# Reading mutations in a minibinder for a fimbrillin family protein

The target, a fimbrillin family protein from Bacteroidales: MLSACSQDEVLNPLDKAPVAMTFTADISSQLRTNTRVSGTAFEQNDAVGIVACVLDDSGTETTDLTQLNCKYVYDGTRFSSESPYYFRNLQEVKFKAYYPYRSNAELNSERKFVIHADATHQTSVWQRRNDILYAEAAPTSVRRPQVAFSGENHAFKHLMSQMTIEFRAGDGIPDLSLLSGYTLKGLYLTGTYEIGTRDILADTGISRADLRMSVTGTATPSLSAAPVLLIPQPCSGNRLSLEVTYDGQVYKADLDPRTYTMASAILMKGYHYTFTVTVSKTGLSVGEVQIRDWTVIPGIPATATL

The starting design, a 76-residue minibinder: MPFDFVSNNPDDRDELLAAIKAQGLTDDNDESESTVGTKTARVRKFHDGDDRYEFYEIIDNDDDSPSVIYFLERIR

Structure prediction before any mutation:
Amino acid sequence: MLSACSQDEVLNPLDKAPVAMTFTADISSQLRTNTRVSGTAFEQNDAVGIVACVLDDSGTETTDLTQLNCKYVYDGTRFSSESPYYFRNLQEVKFKAYYPYRSNAELNSERKFVIHADATHQTSVWQRRNDILYAEAAPTSVRRPQVAFSGENHAFKHLMSQMTIEFRAGDGIPDLSLLSGYTLKGLYLTGTYEIGTRDILADTGISRADLRMSVTGTATPSLSAAPVLLIPQPCSGNRLSLEVTYDGQVYKADLDPRTYTMASAILMKGYHYTFTVTVSKTGLSVGEVQIRDWTVIPGIPATATL
Amino acid sequence: MPFDFVSNNPDDRDELLAAIKAQGLTDDNDESESTVGTKTARVRKFHDGDDRYEFYEIIDNDDDSPSVIYFLERIR
Repeated sequence: MLSACSQDEVLNPLDKAPVAMTFTADISSQLRTNTRVSGTAFEQNDAVGIVACVLDDSGTETTDLTQLNCKYVYDGTRFSSESPYYFRNLQEVKFKAYYPYRSNAELNSERKFVIHADATHQTSVWQRRNDILYAEAAPTSVRRPQVAFSGENHAFKHLMSQMTIEFRAGDGIPDLSLLSGYTLKGLYLTGTYEIGTRDILADTGISRADLRMSVTGTATPSLSAAPVLLIPQPCSGNRLSLEVTYDGQVYKADLDPRTYTMASAILMKGYHYTFTVTVSKTGLSVGEVQIRDWTVIPGIPATATL
Repeated sequence: MPFDFVSNNPDDRDELLAAIKAQGLTDDNDESESTVGTKTARVRKFHDGDDRYEFYEIIDNDDDSPSVIYFLERIR
């Protein structure tokens, strides 16, 4: 029996015209307003790359048909593209998004780009470039071409680790005017990101090195140093060694980035680690660590040594 | 010195463990697991004489496509 099917009821939207993917996006509510990533949202001219993963009948990602790096630009209200992803058939697609966009010329043959986290790449400009965000949407199809990178599971999330040291003047130290810098010892300072993935990989083929940061001291009892962005990694020797330079003298301590539930010292993606370090005439002490998800905050071990 | 590595391919797990054994590292049969939020770290210990190594399996289960990172790291 031929049912009375209206010609206005299209079962395959591709019979009418090409269908472009569009999307809305949020960054997780944990964006800090005073960080190198400004505001709680994308800014005008921010660009994301969209990677499309077509799913087979079992829901498994395939690689055989993709516009693998479509650029979408934020205009202050919405994302749009001069070369959007067009749906090719009725198959489901899982859309993956990353920020900041990199052109295909900037990618290597494995579709990766390099991240440098050494001191020269810790300026606010470089931190914005190194603040890699990733989001993944629920599978959709040409029948629902509008995608949302929003909500608890699908908003953009930070892939780097972030650290802040808050200095305090302790016994025999009048203020922090003579504080000049600190060094985080033995870090992997180079990594790679493959577009459409959710992790940054440290480049372990490059030896660990020290991250030496300058600090302009102030005549105050406390001073929050500018944050650094770090590649997620296990800490060498299961500890993170710190050197602090005060009055031309180098003081040493160990930082412990472990939460109560972690057995090993690992800098985890999407976390902001805040260490309080007190400089006294007898050495450093490390107060209680604050560990915040860029979206959630667990506590807190504290360790002090000379 | 023994190799170090990192991988984000979940299919690599058994091959990486076999490579650790092939490098002559002895499995201590000491594995621990810790979870914070959606993230789980598993740590398995190895040694070579006085040298100590940790094999990390760092898992993120926050959606339908969980991710994993493998690290082998010399502790001392």

The binder lays a five-stranded sheet against a site made largely of target loops, including the stretches from Arg198 to Arg208 and from Thr259 to Lys269. All structures and binding changes described here are computed predictions, not experimental observations. Each mutant is compared with its parent, the best design up to that point.

## 1. Aspartate 4 to serine

The binder's Asp4 sits in a loop, grazing the target's Tyr188 and Thr204. Hypothetically, would mutating it to serine make binding worse or better?

Better, by prediction, and this mutant becomes the parent. Ser4 only brushes Thr204. The binder's Phe71 now packs on target Tyr188 instead of Ala202 and Gln233, while binder Val36 loses its packing on target Tyr271. A smaller, uncharged residue may let the sheet settle differently, though the contacts offer no clear explanation.

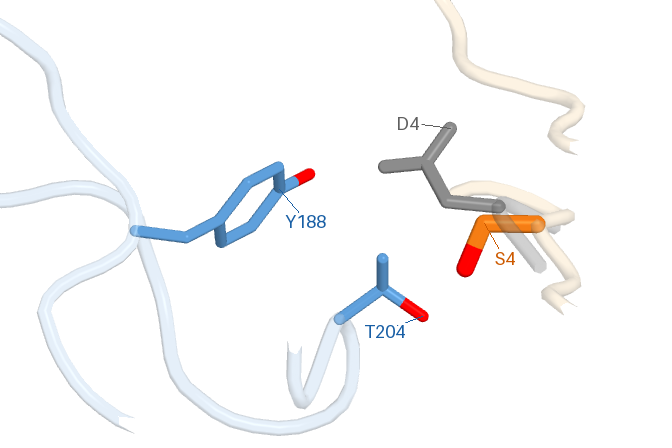
Aspartate 4 to serine near Tyr188 and Thr204, with the old side chain gray, the new one orange and target residues blue. In every panel, a dashed line is a polar contact in that particular model; the text follows the consensus of the predictions, so the two can differ.

## 2. Isoleucine 75 to valine

Ile75, in the binder's fifth strand, lightly touches the target's Gly237. How does shortening it to valine affect recognition of the target?

Predicted recognition is essentially the same, so the parent stays. Val75 makes the same faint contact, suggesting that the extra carbon contributes little.

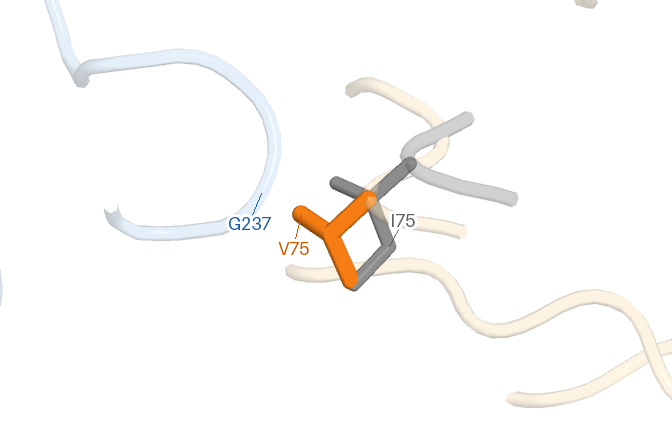
Isoleucine 75 to valine, beside the target's Gly237.

## 3. Serine 32 to alanine

Ser32, in the binder's second strand, just reaches the target's Ala263. Would you keep an alanine mutant or drop it?

Either choice would do: predicted binding does not shift, and the parent is retained. Ala32 also skims Ala263, so the serine hydroxyl appears dispensable.

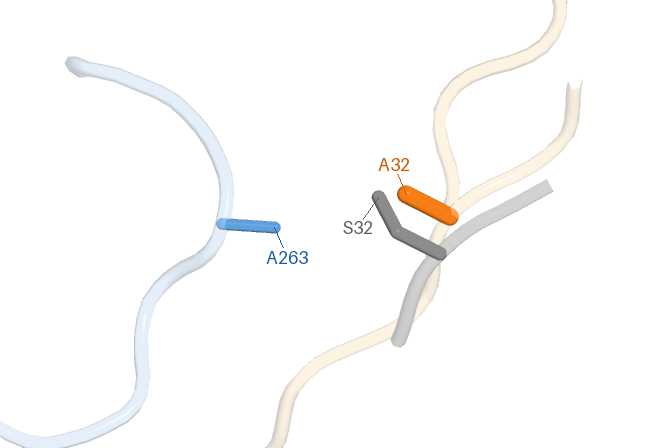
Serine 32 to alanine, beside the target's Ala263.

## 4. Aspartate 60 to tryptophan

Asp60, in the binder's fourth strand, packs against the target's Lys269 and forms a salt bridge with it. Does tryptophan here improve binding, or is it a liability?

It is predicted to be a severe liability and is discarded. The mutant cannot be placed on the target with confidence, so there are no new contacts to read. Losing the charge pair and adding a bulky ring could both contribute.

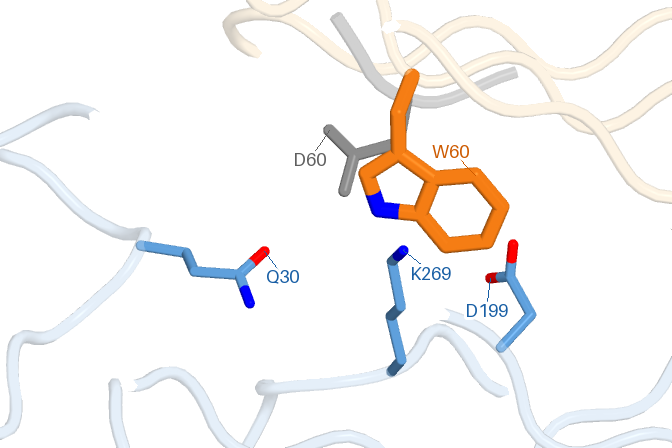
Aspartate 60 to tryptophan, laid onto the parent's pose, with the target's Gln30, Asp199 and Lys269.

## 5. Aspartate 60 to tyrosine

The parent still pairs Asp60 with the target's Lys269. Would tyrosine in its place make binding worse or better?

Far worse in the model, so Asp60 stays. Tyr60 packs on Met268 and Lys269 and hydrogen bonds to the Lys269 backbone, but the salt bridge is gone. The binder's Ser34, Lys39 and Ile58 also lose contacts, with target Thr261, Lys269 and Met268 respectively. Both aromatic mutants suggest that a small acid suits this spot, although they do not separate charge from size.

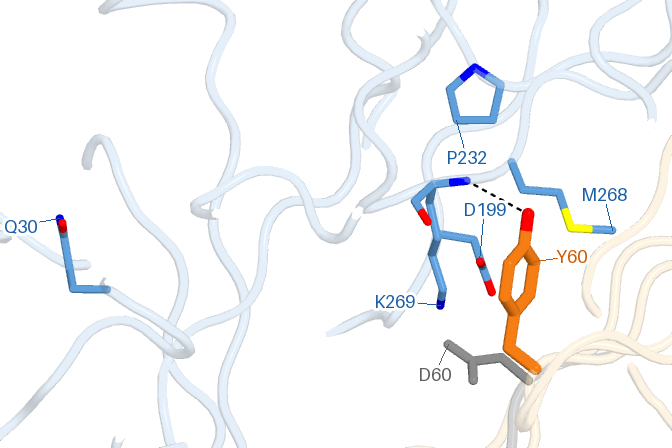
Aspartate 60 to tyrosine, with target residues including Met268 and Lys269.

## 6. Tyrosine 56 to glutamate

Tyr56, also in the binder's fourth strand, rests on the target's Pro234 and Ile266. What does glutamate here do to recognition?

Predicted recognition suffers badly, and the parent stands. Glu56 still packs on Pro234 and gains a hydrogen bond to Ser264, but loses Ile266. The binder's Phe71 slips from target Tyr188 back to Ala202 and Gln233. One hydrogen bond probably cannot repay the cost of replacing a ring with a charge against this nonpolar patch.

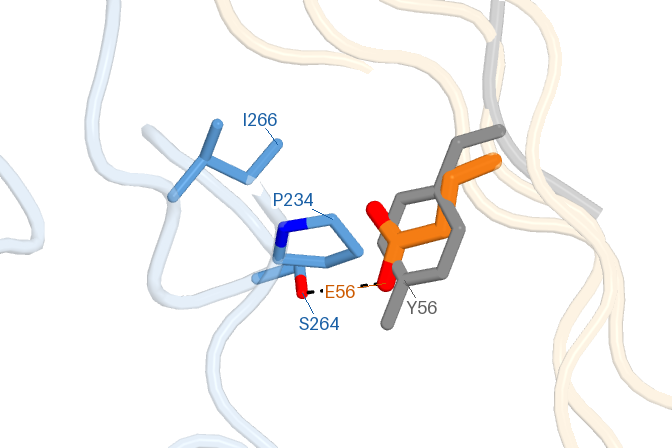
Tyrosine 56 to glutamate, with the target's Pro234, Ser264 and Ile266.

## 7. Valine 43 to leucine

Val43, in the binder's third strand, makes only slight contact with the target's Ser264. Is a leucine mutant one to keep or to drop?

Computed binding is about level, so the parent is unchanged. Leu43 grazes target Asn238 instead, and the binder's Tyr56 picks up packing on Ser264. Extra hydrocarbon seems to find little use among these polar neighbours.

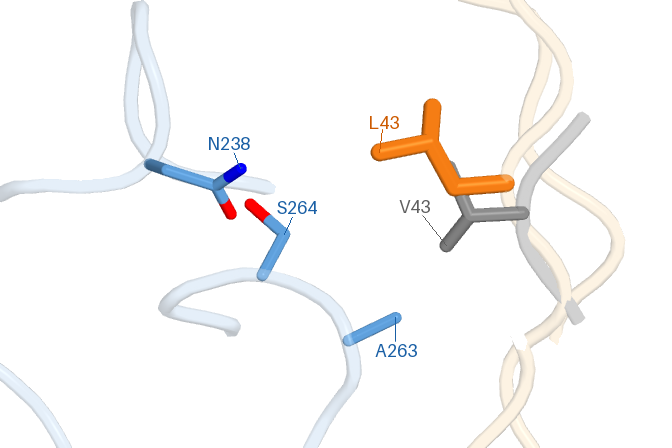
Valine 43 to leucine, with the target's Asn238, Ala263 and Ser264.

## 8. Alanine 41 to histidine and tyrosine 56 to glutamate

The binder's Ala41, in the third strand, lies lightly against the target's Met262, Ile266 and Met268, while Tyr56 packs on Pro234 and Ile266. Do histidine at 41 and glutamate at 56 together improve binding, or are they a liability?

The pair is a major predicted liability, and neither mutation is kept. No reliable bound arrangement emerges. Glu56 alone is already very damaging, so we learn only that His41 does not rescue it.

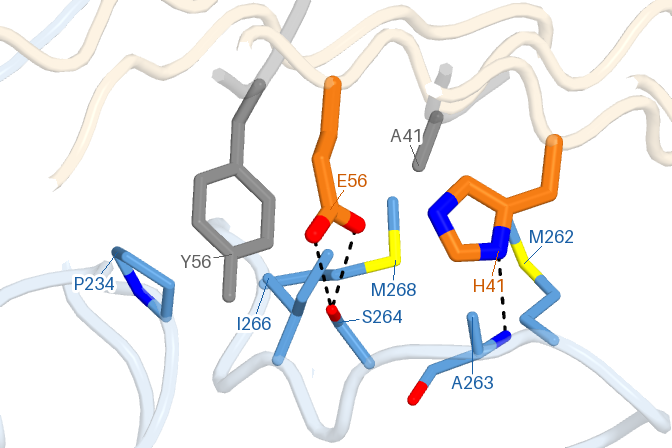
Alanine 41 to histidine and tyrosine 56 to glutamate, with target residues including Pro234, Met262, Ile266 and Met268.

## 9. Aspartate 63 to glycine

Asp63 lies in the acidic loop between the binder's fourth and fifth strands, and in the parent it only brushes the target's Asn153. Would glycine here be expected to weaken or strengthen binding?

The prediction is stronger binding, making this the new parent. Gly63 merely grazes Glu136, Asn153 and Arg198, but its neighbours gain: binder Asp62 makes a backbone hydrogen bond with target Arg198, and binder Asp64 forms a salt bridge with target Lys94. Farther away, Val36 regains its packing on target Tyr271. Glycine may let the loop bend into a better fit, while removing a negative charge near Glu136.

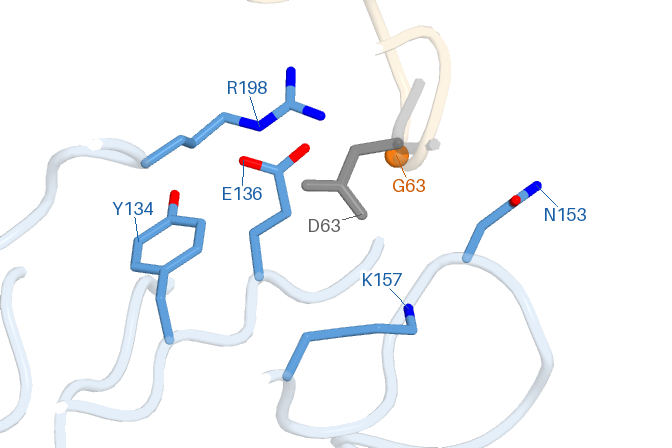
Aspartate 63 to glycine, with target residues including Glu136, Asn153 and Arg198.

## 10. Valine 36 to alanine

Val36, in the binder's second strand, packs on the target's Thr259, Met262 and Tyr271 and makes a backbone hydrogen bond with Tyr271. How does recognition respond to alanine here?

Recognition is predicted to suffer, so the mutation is not carried forward. Ala36 retains only a faint touch on Tyr271. A lone methyl group is probably too short to cover this largely hydrophobic surface.

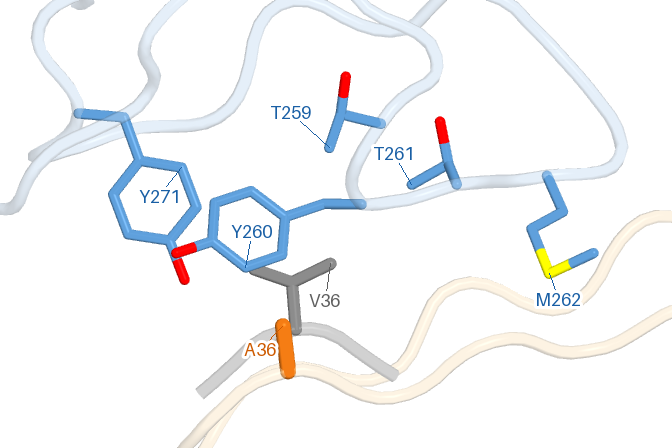
Valine 36 to alanine, with target residues including Thr259, Met262 and Tyr271.

## 11. Valine 36 to leucine and valine 43 to asparagine

The parent's Val36 sits against target Thr259, Met262 and Tyr271, and its Val43 skims Ser264. Would you keep or drop a mutant with leucine at 36 and asparagine at 43?

Keep it: predicted binding improves, and it becomes the parent. Leu36 gives up Thr259 but holds Met262 and Tyr271 and reaches Met268 and Ile291. Asn43 hydrogen bonds to Ser264. The binder's Ser34 and Thr35 add hydrogen bonds to the backbone of target Ser264 and Thr261, respectively. Fuller hydrophobic packing and a polar partner for Ser264 are both plausible causes, but neither mutation is tested alone.

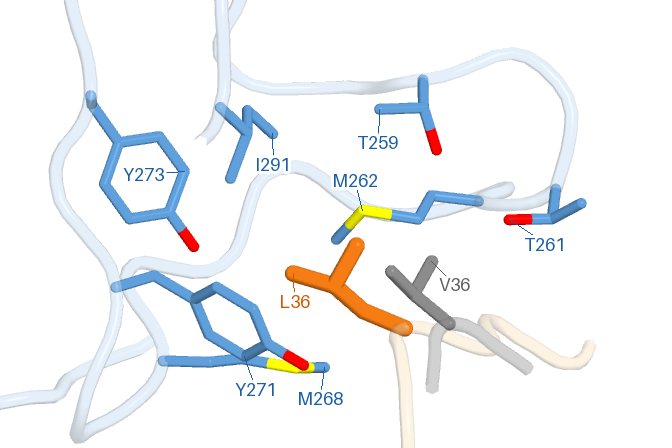
Valine 36 to leucine, with target residues including Met262, Met268, Tyr271 and Ile291.

## 12. Valine 6 to methionine

Val6, in the binder's first strand, packs on the target's Leu201 and Thr204. Is methionine here an improvement or a liability?

It is a large liability in the model and is set aside. Met6 keeps Leu201 but trades Thr204 for Ala202, and binder Asp64 stops packing on target Lys94. Compact, branched valine may fit this spot better than a long, flexible chain, but such modest contact changes do not explain the size of the loss.

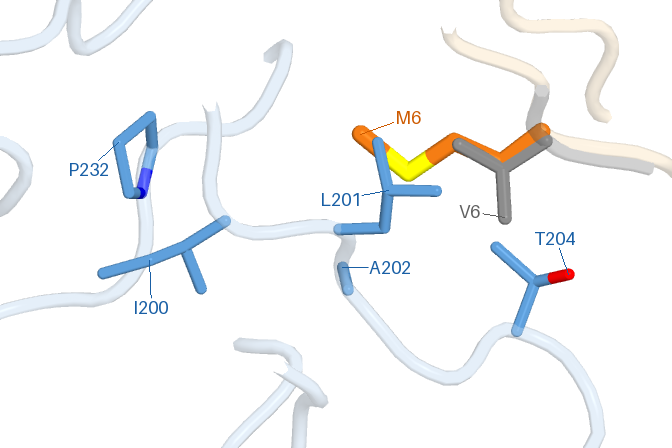
Valine 6 to methionine, with target residues including Leu201, Ala202 and Thr204.

## 13. Phenylalanine 5 to tyrosine

Phe5, also in the binder's first strand, has only a glancing contact with the target's Thr204. Hypothetically, would tyrosine make binding worse or better?

Neither, by prediction, so the parent stays. Tyr5 touches Thr204 just as lightly, and its hydroxyl finds no target partner. Binder Glu73 gains packing on target Tyr188, while Asn43 loses its hydrogen bond to Ser264 and Asp64 its packing on Lys94. These shifts may be minor or may cancel out.

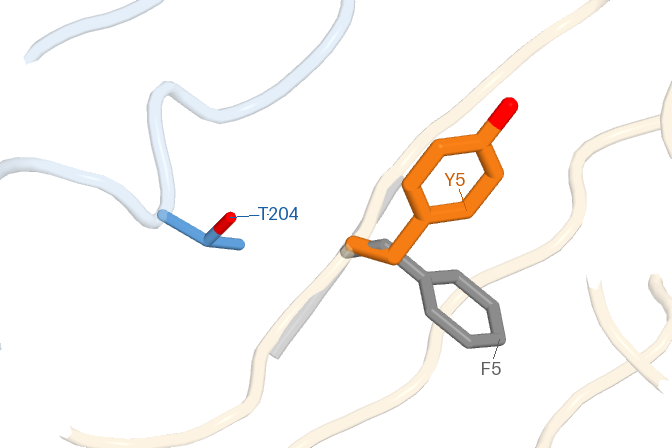
Phenylalanine 5 to tyrosine, beside the target's Thr204.

## 14. Serine 34 to proline and serine 67 to isoleucine

The binder's Ser34, in the second strand, packs on target Met262 and hydrogen bonds to the backbone of Ala263 and Ser264. Its Ser67, in the fifth strand, packs on Arg198 and hydrogen bonds to Asp199. What happens to recognition with proline at 34 and isoleucine at 67?

Predicted recognition falls sharply, and the parent is retained. The model finds no trustworthy placement for this mutant. Both mutations remove a hydrogen-bonding hydroxyl, and proline can also distort a strand, so either or both could be responsible.

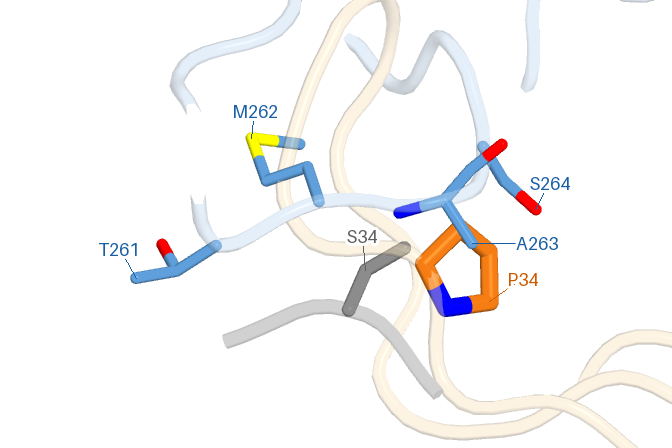
Serine 34 to proline, laid onto the parent's pose, with the target's Thr261, Met262, Ala263 and Ser264.

## The best design and what the target wants

The best design is mutant 11: MPFSFVSNNPDDRDELLAAIKAQGLTDDNDESESTLGTKTARNRKFHDGDDRYEFYEIIDNDGDSPSVIYFLERIR

It carries aspartate 4 to serine, valine 36 to leucine, valine 43 to asparagine and aspartate 63 to glycine. Its predicted binding is far better than that of the starting design, and its interface is modelled with confidence.

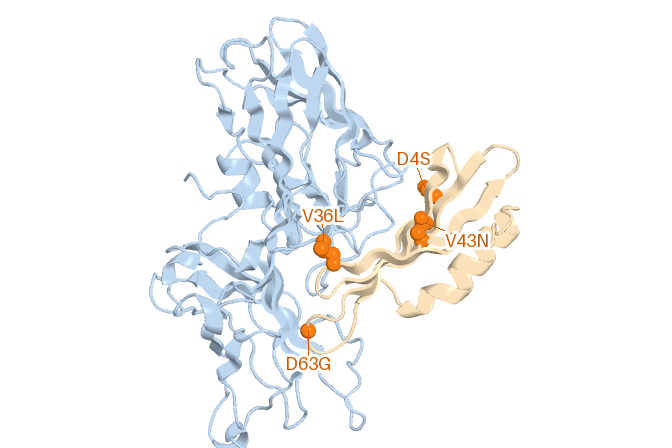
The final complex, with the target pale blue, the binder pale orange and the side chains that differ from the start shown as orange spheres.

The predictions favor nonpolar packing at three binder positions. Position 36 needs a hydrophobic side chain larger than alanine against the target's Met262 and Tyr271, with leucine also reaching Met268 and Ile291. Position 56 prefers tyrosine to glutamate over Pro234, and position 6 prefers valine to methionine against Leu201 and Thr204.

Around these, the predictions favor small or polar residues. Binder Asp60 pairs with target Lys269, and glycine at 63 suits the loop in which Asp62 and Asp64 pair with target Lys157 and Lys94. Ser4 hydrogen bonds to target Thr204 in the final model. Asn43 and the serines at 34 and 67 bond to the target's Ala263, Ser264 and Asp199, though the evidence for them comes only from double mutants.

Conservative changes at the lightly engaged positions 5, 32 and 75 are predicted to matter little. The changes to avoid are large aromatics at 60, glutamate at 56, methionine at 6, alanine at 36, and the combination of proline at 34 with isoleucine at 67.